# Nanobody variants against a molybdopterin converting factor subunit

The target is the small subunit of molybdopterin converting factor from Halobacteria.

Target sequence: MQLECVFFGPFREAVGRKTVPHETDAATIGELLLELEADYPSLAGELVAGDGAELAGDTVVTIDRRHVTQLDGLETRLTDDIVVRLVPSVYGG

Starting nanobody, numbered sequentially: QLQLVESGGGLVQAGGSMRLSCAASRNIIRYRMGWHRQAPGKQRELVAKIYLHLPDYADSVKGRFTISRDNTKNTVYLQMNSLKVEDTAVYYCAAFDFRRRKTYWGQGTQVTVSS

This is the structural model for those sequences.
């Protein structure tokens, strides 16, 4: 399966580039995010929560501009040629 | 290291049912859990896998086998119904860690289906 990952803000800085073409055997968003944490150790713990059941903190992940929390969350299935956008939601009060 | 221990195997008549269990040494929520099997003289093959609540099955077992998990017990189950002689194999529990790109295997449990 081939897809595109787009990193914003601190995630872009941590990865070192904005857009990464990505080949994966992951079937779901949750599996993909864990794989990205492996590929980019600077993202470790930043995408999937420590219990493994949900997105970390206020991280926003979209598939083709749709937020995965409005889909099936970590269980959202991946399809070929999608664009996954990863946005750290860092907001000062 | 994650350790996996299978249990529940044995001898069963064709048409019968059996449930396998796989106990993990720690939390398994983030892993893709699976059951594989290897018949004598054959290659090991995927039977079923599950991530969070999403199962997938090999075509040869769809409708007959059900994979499930109990995260509070760090345990994965394989309910096998309508067993056939060709289901005879050693069944292995597996955990795939996408964060480390590593597969952990149990030691296997024998399932023998007699006609």
């Amino acid at each position: 399966m081939q897809l595109e990952c787009v990193f914003f803000g601190p995630f872009r800085e941590a990865v070192g580039r904005k857009t990464v073409p990505h080949e994966t055997d992951a079937a779901t968003i949750g599996e993909l995010l864990l794989e990205l944490e492996a590929d980019y150790p600077s993202l470790a713990g930043e995408l999937v929560a420590g219990d493994g059941a949900e997105l970390a903190g206020d991280t926003v992940v979209t598939i083709d501009r749709r937020h995965v929390t409005q889909l099936d969350g970590l269980e959202t299935r991946l399809t070929d040629d999608i664009v996954v956008r990863l946005v750290p939601s860092v907001y000062g009060g | 290291q994650l350790q996996l221990v299978e249990s529940g195997g044995g001898l069963v008549q064709a048409g019968g049912s059996m449930r396998l269990s796989c106990a993990a040494s720690r939390n398994i929520i983030r892993y893709r859990m699976g059951w594989h099997r290897q018949a004598p003289g054959k290659q090991r093959e995927l039977v079923a896998k599950i991530y969070l609540h999403l199962p997938d099955y090999a075509d040869s077992v769809k409708g007959r086998f059900t994979i499930s998990r109990d995260n509070t017990k760090n345990t994965v189950y394989l309910q096998m119904n309508s067993l056939k002689v060709e289901d005879t194999a050693v069944y292995y529990c597996a955990a795939f860690d996408f964060r480390r790109r590593k597969t952990y295997w149990g030691q296997g449990t024998q399932v023998t289906v007699s006609s």

Every structure and outcome here is a prediction, and none comes from a measurement.

## Design 1: R30T

Problem: R30, in the binder's CDR1, rests against L34 on a target helix. What does a shorter, uncharged threonine do here?

Solution: R30T is predicted to strengthen binding, and this design becomes the baseline. T30 keeps target L34 and adds G52. Nearby, binder L52 reaches target A53 and binder L54 gains a backbone hydrogen bond to E75, while binder I29, F98 and R99 each lose some packing. The smaller side chain may let CDR2 settle closer.

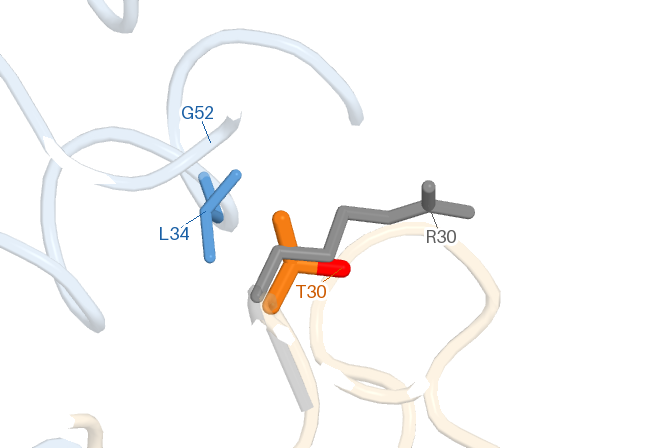
R30T with target L34 and G52, showing the old side chain in gray, the new one in orange and target residues in blue. The close-ups each come from a single predicted structure, whose polar contacts are dashed; the text goes by what most predictions agree on, which may be fewer bonds.

## Design 2: R101Y

Problem: R101 in CDR3 lies against target E35 and forms salt bridges with E35 and D39. Can tyrosine replace it?

Solution: The design underperforms badly in silico and is set aside. No reliable binding pose emerges, so the part played by the missing salt bridges is uncertain.

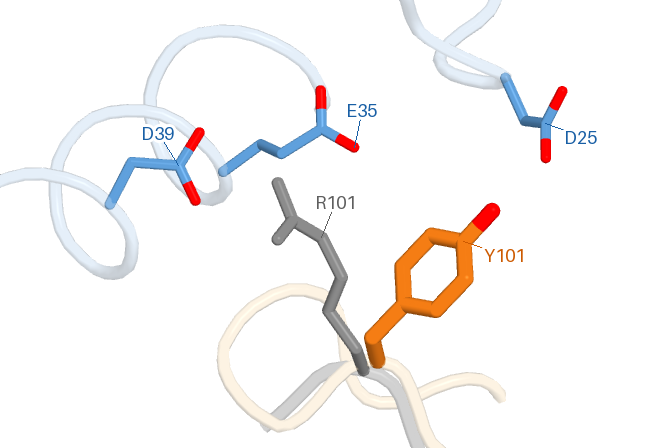
R101Y laid onto the baseline pose, with target D25, E35 and D39.

## Design 3: R101K

Problem: What if the same arginine, paired with target E35 and D39, becomes lysine?

Solution: Predicted binding is essentially unchanged, and the baseline keeps R101. Lysine retains only the salt bridge to D39, suggesting that this position's E35 contacts are dispensable.

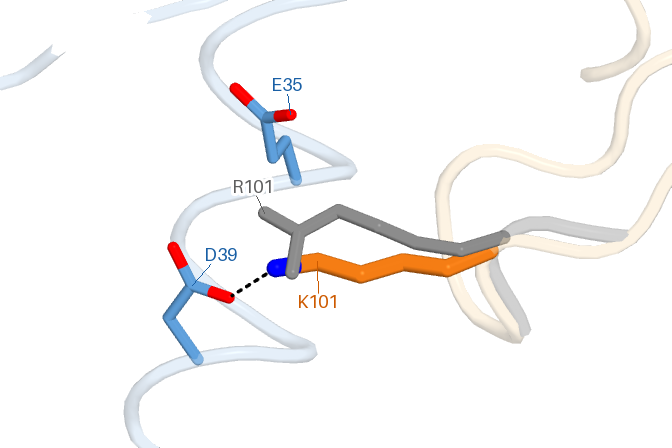
R101K with target E35 and D39.

## Design 4: R99W

Problem: R99 in CDR3 touches target L34 and forms a salt bridge with E37. How does tryptophan compare?

Solution: This design is expected to be a far weaker binder, so R99 stays. It cannot be placed on the target with confidence. A rigid, neutral ring probably suits this acidic helix less than a flexible, positive side chain.

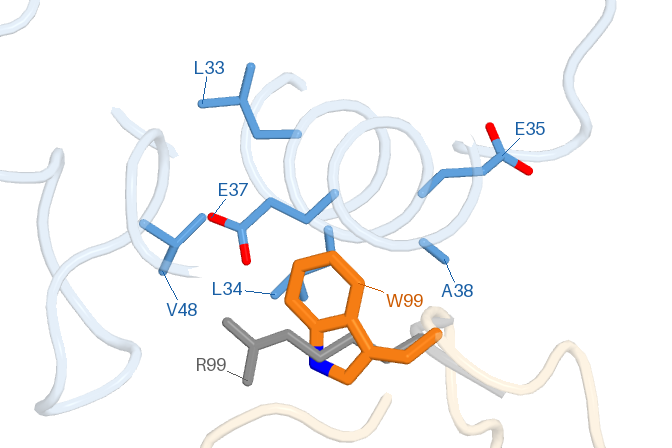
R99W laid onto the baseline pose, with target L33, L34, E35, E37, A38 and V48.

## Design 5: P55A

Problem: P55 in CDR2 only grazes target R77. Does a mutation to alanine matter?

Solution: The design outperforms the baseline in silico, and P55A is carried forward. Alanine also just brushes R77, while binder R99 gains contact with target A38. The local contacts do not explain the result, though removing proline's ring may relax the loop.

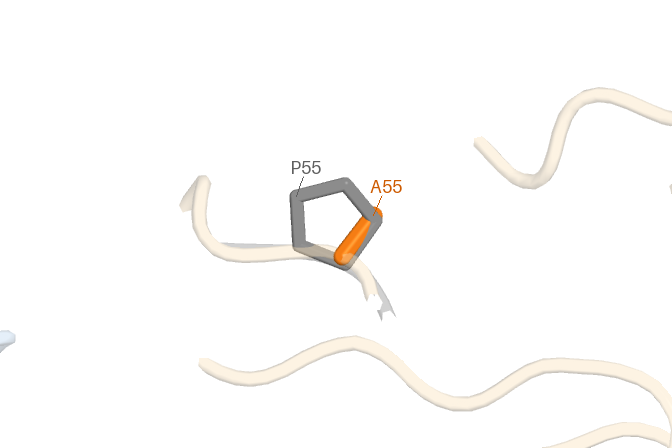
P55A, with no target residue close enough to be drawn.

## Design 6: F98K

Problem: F98 in CDR3 sits against target A26, E31 and E35. What follows from putting lysine there?

Solution: F98K is predicted to weaken binding sharply and is dropped. The complex has no dependable pose. Despite the two acids nearby, this spot seems to need a broad packing surface more than a positive charge.

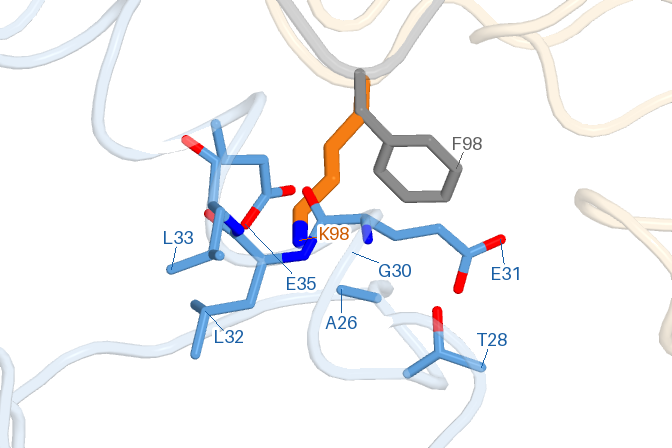
F98K laid onto the baseline pose, with target residues including A26, E31 and E35.

## Design 7: L52H

Problem: L52 in CDR2 nestles among target loop residues A53, L74 and E75. How does histidine fare?

Solution: The design is predicted to bind much more weakly, and leucine remains. With no trustworthy pose to inspect, one plausible reason is that a polar ring matches the nonpolar A53 and L74 poorly.

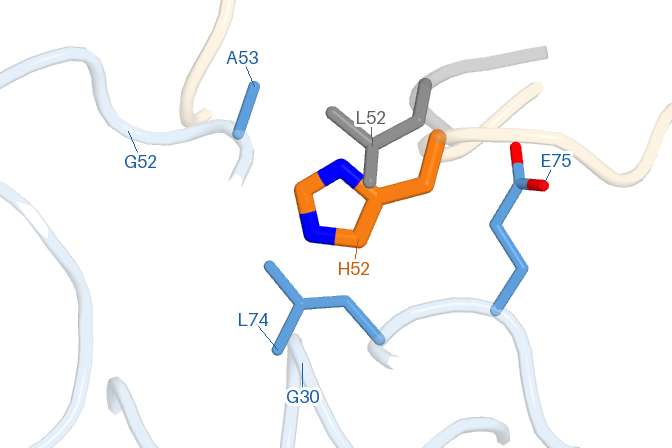
L52H laid onto the baseline pose, with target G30, G52, A53, L74 and E75.

## Design 8: F96R

Problem: F96 in CDR3 makes no consistent contact with the target. What is the effect of arginine?

Solution: The result is expected to be a stronger binder, making R30T/P55A/F96R the baseline. R96 forms a salt bridge with target D25, which binder F98 now touches too, while binder R99 loses target A38. The new charge pair from a previously idle position probably accounts for the gain.

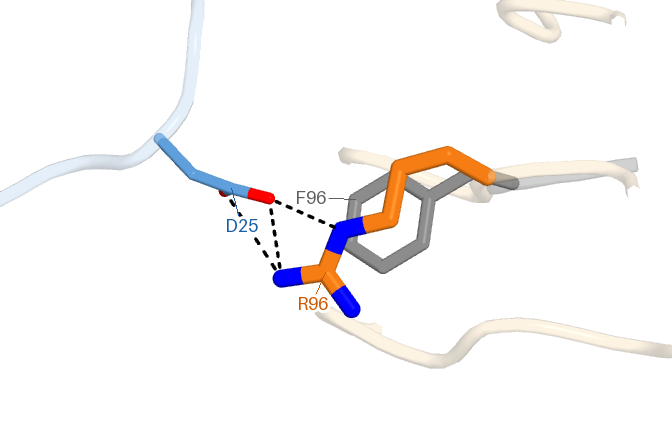
F96R with target D25.

## Design 9: I29V

Problem: I29 in CDR1 makes glancing contact with target D51 and A53. What happens when it is trimmed to valine?

Solution: The two designs perform about equally in silico, and I29 is retained. Valine merely skims target D51, G52 and A53, so the missing methyl group apparently contributes little.

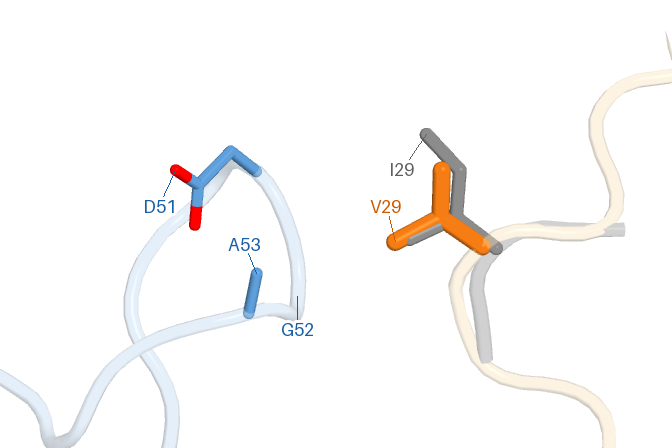
I29V with target D51, G52 and A53.

## Design 10: L52N

Problem: Binder L52 contacts target A53, L74 and E75. Can asparagine, similar in size but polar, take its place?

Solution: L52N is predicted to weaken binding and is not kept. Asparagine touches and hydrogen-bonds to E75 but loses A53 and L74, and binder L54 loses its backbone bond to E75. As with histidine, polarity seems a poor trade for hydrophobic packing.

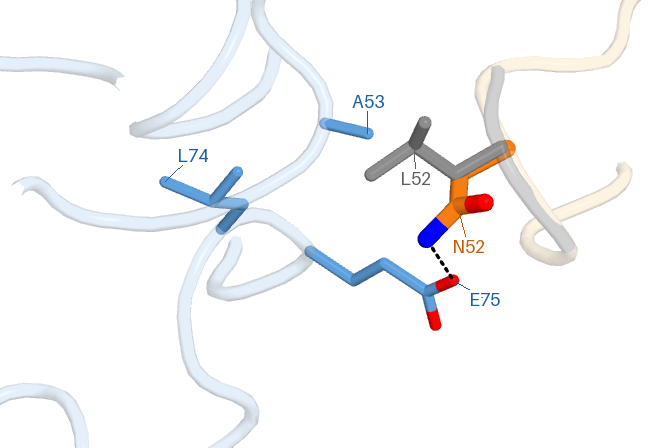
L52N with target A53, L74 and E75.

## Design 11: R101Y

Problem: Binder R101 still pairs with target E35 and D39. What does tyrosine do on the R30T/P55A/F96R baseline?

Solution: This time predicted binding hardly changes, and the baseline stands. Y101 lies against E35 and D39 and hydrogen-bonds to D39, so charge is not essential here. P55A/F96R, added since design 2, may anchor the binder well enough to tolerate the swap, though neither mutation can be credited alone.

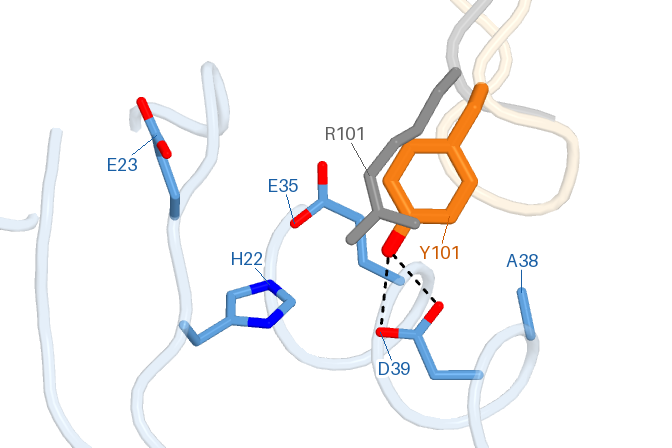
R101Y with target H22, E23, E35, A38 and D39.

## Design 12: L54P

Problem: L54 in CDR2 leans on target E75 and R77, and its backbone hydrogen-bonds to E75. How does proline affect the design?

Solution: It underperforms by a wide margin in silico and is discarded. No convincing pose is found. Proline lacks a backbone NH and restricts loop shape, either of which could disrupt bonding to E75.

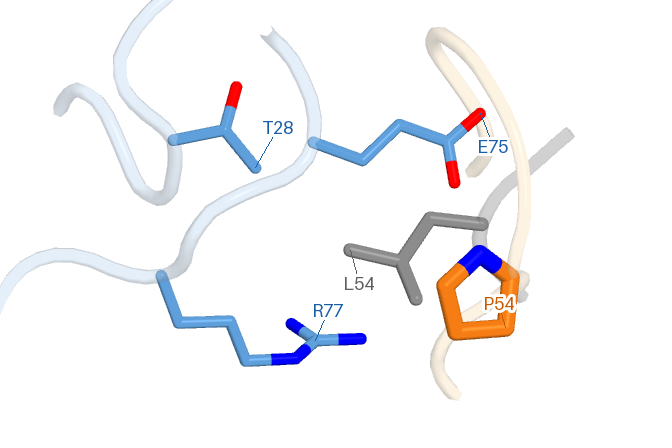
L54P laid onto the baseline pose, with target T28, E75 and R77.

## Design 13: R32K

Problem: R32 in CDR1 forms a salt bridge with target E31 and a hydrogen bond to the backbone of D25. How does lysine compare?

Solution: The lysine design is predicted to bind more weakly, so R32 stays. The E31 salt bridge survives, but the D25 bond disappears. Arginine's branched head can probably span both partners where lysine's single amine cannot.

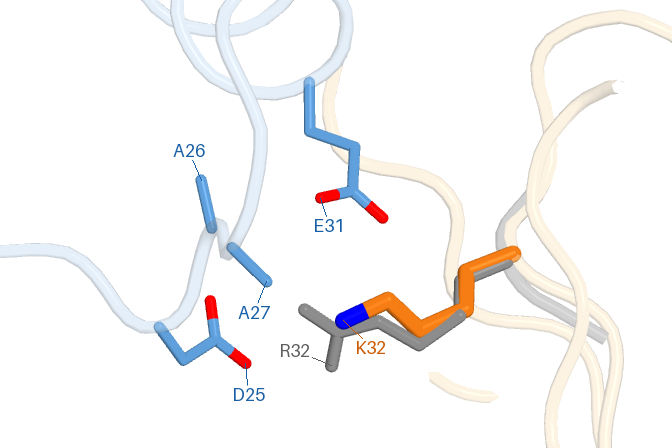
R32K with target D25, A26, A27 and E31.

## Design 14: L54Y

Problem: Binder L54 contacts target E75 and R77, with a backbone bond to E75. What does tyrosine bring?

Solution: A much weaker binder is expected, and L54 is retained. Tyrosine keeps the backbone bond and rests on target T28 and E75, but leaves R77, which also loses its salt bridge with binder D56. The larger ring may upset the arrangement around R77.

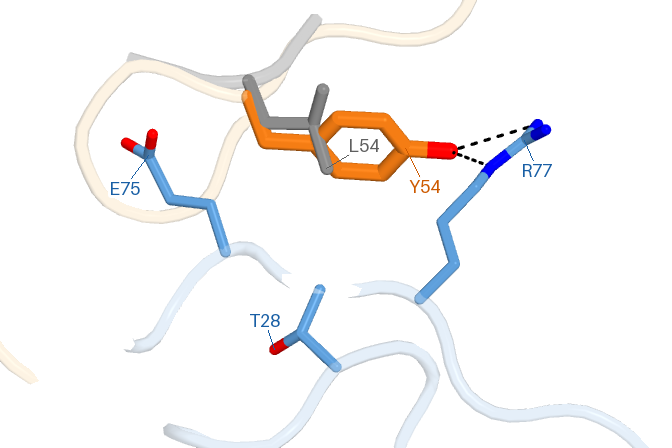
L54Y with target T28, E75 and R77.

## Design 15: D56G

Problem: D56 in CDR2 forms a salt bridge with target R77. What happens with glycine?

Solution: D56G underperforms in silico, leaving the baseline as it is. Glycine makes no lasting target contact. The lost charge pair is the likely cause, perhaps along with a looser backbone.

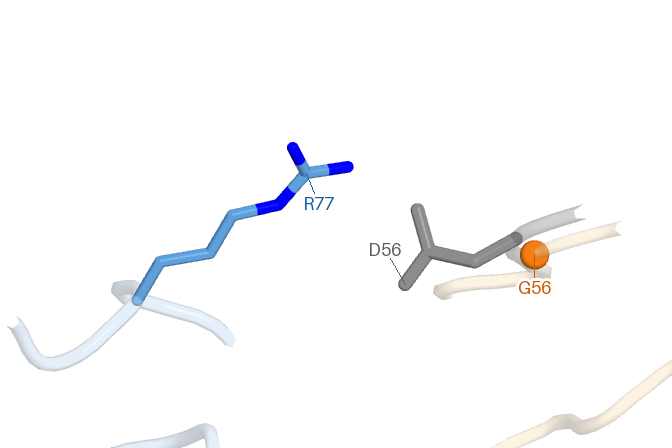
D56G with target R77.

## Design 16: I29K

Problem: Binder I29 lightly brushes target D51 and A53. What does a positive lysine do here?

Solution: Predicted binding stays level, and the mutation is not adopted. K29 forms a salt bridge with D51 and contacts A53, but binder T30 loses target L34 and binder L52 loses A53. The gains and losses may cancel.

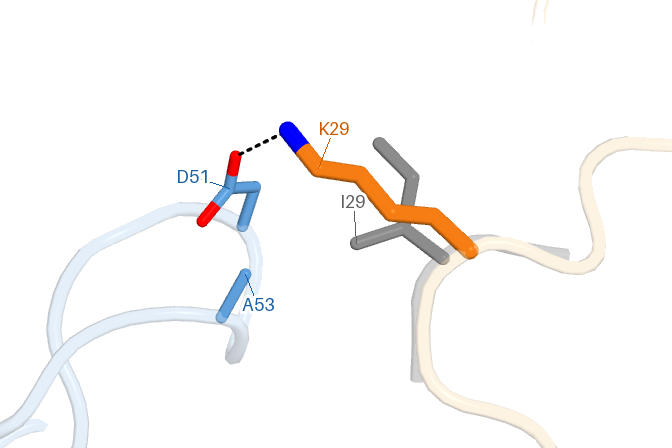
I29K with target D51 and A53.

## What this target wants from a binder

The best design, R30T/P55A/F96R, is predicted to bind far more tightly than the starting nanobody, with a confidently modelled interface.

Final sequence: QLQLVESGGGLVQAGGSMRLSCAASRNIITYRMGWHRQAPGKQRELVAKIYLHLADYADSVKGRFTISRDNTKNTVYLQMNSLKVEDTAVYYCAARDFRRRKTYWGQGTQVTVSS

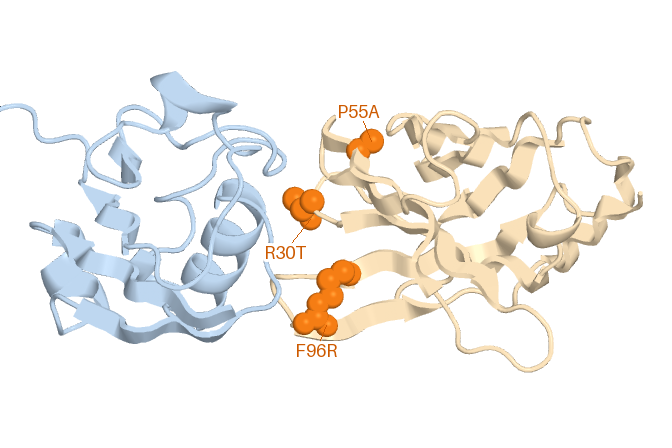
The final complex, with the target in pale blue, the binder in pale orange and side chains that differ from the start as orange spheres.

The predictions favor positive side chains facing the target's acids: binder R32 at E31, R96 at D25 and R99 at E37. Position 32 prefers arginine to lysine. Position 101, facing target E35 and D39, is less strict, accepting lysine and, in one of two backgrounds, tyrosine.

They also favor packing by binder F98 and Y51 around target E31, a compact threonine at binder position 30, and leucines at 52 and 54. CDR2 holds target E75 through the backbones of H53 and L54, pairs D56 with target R77, and does better with alanine than proline at 55. Binder position 29 tolerates both valine and lysine.

On the binder, the predictions argue against polar residues at 52, proline or tyrosine at 54, glycine at 56, lysine at 98 and tryptophan at 99. A new polar contact appears most useful where it leaves the main packing intact.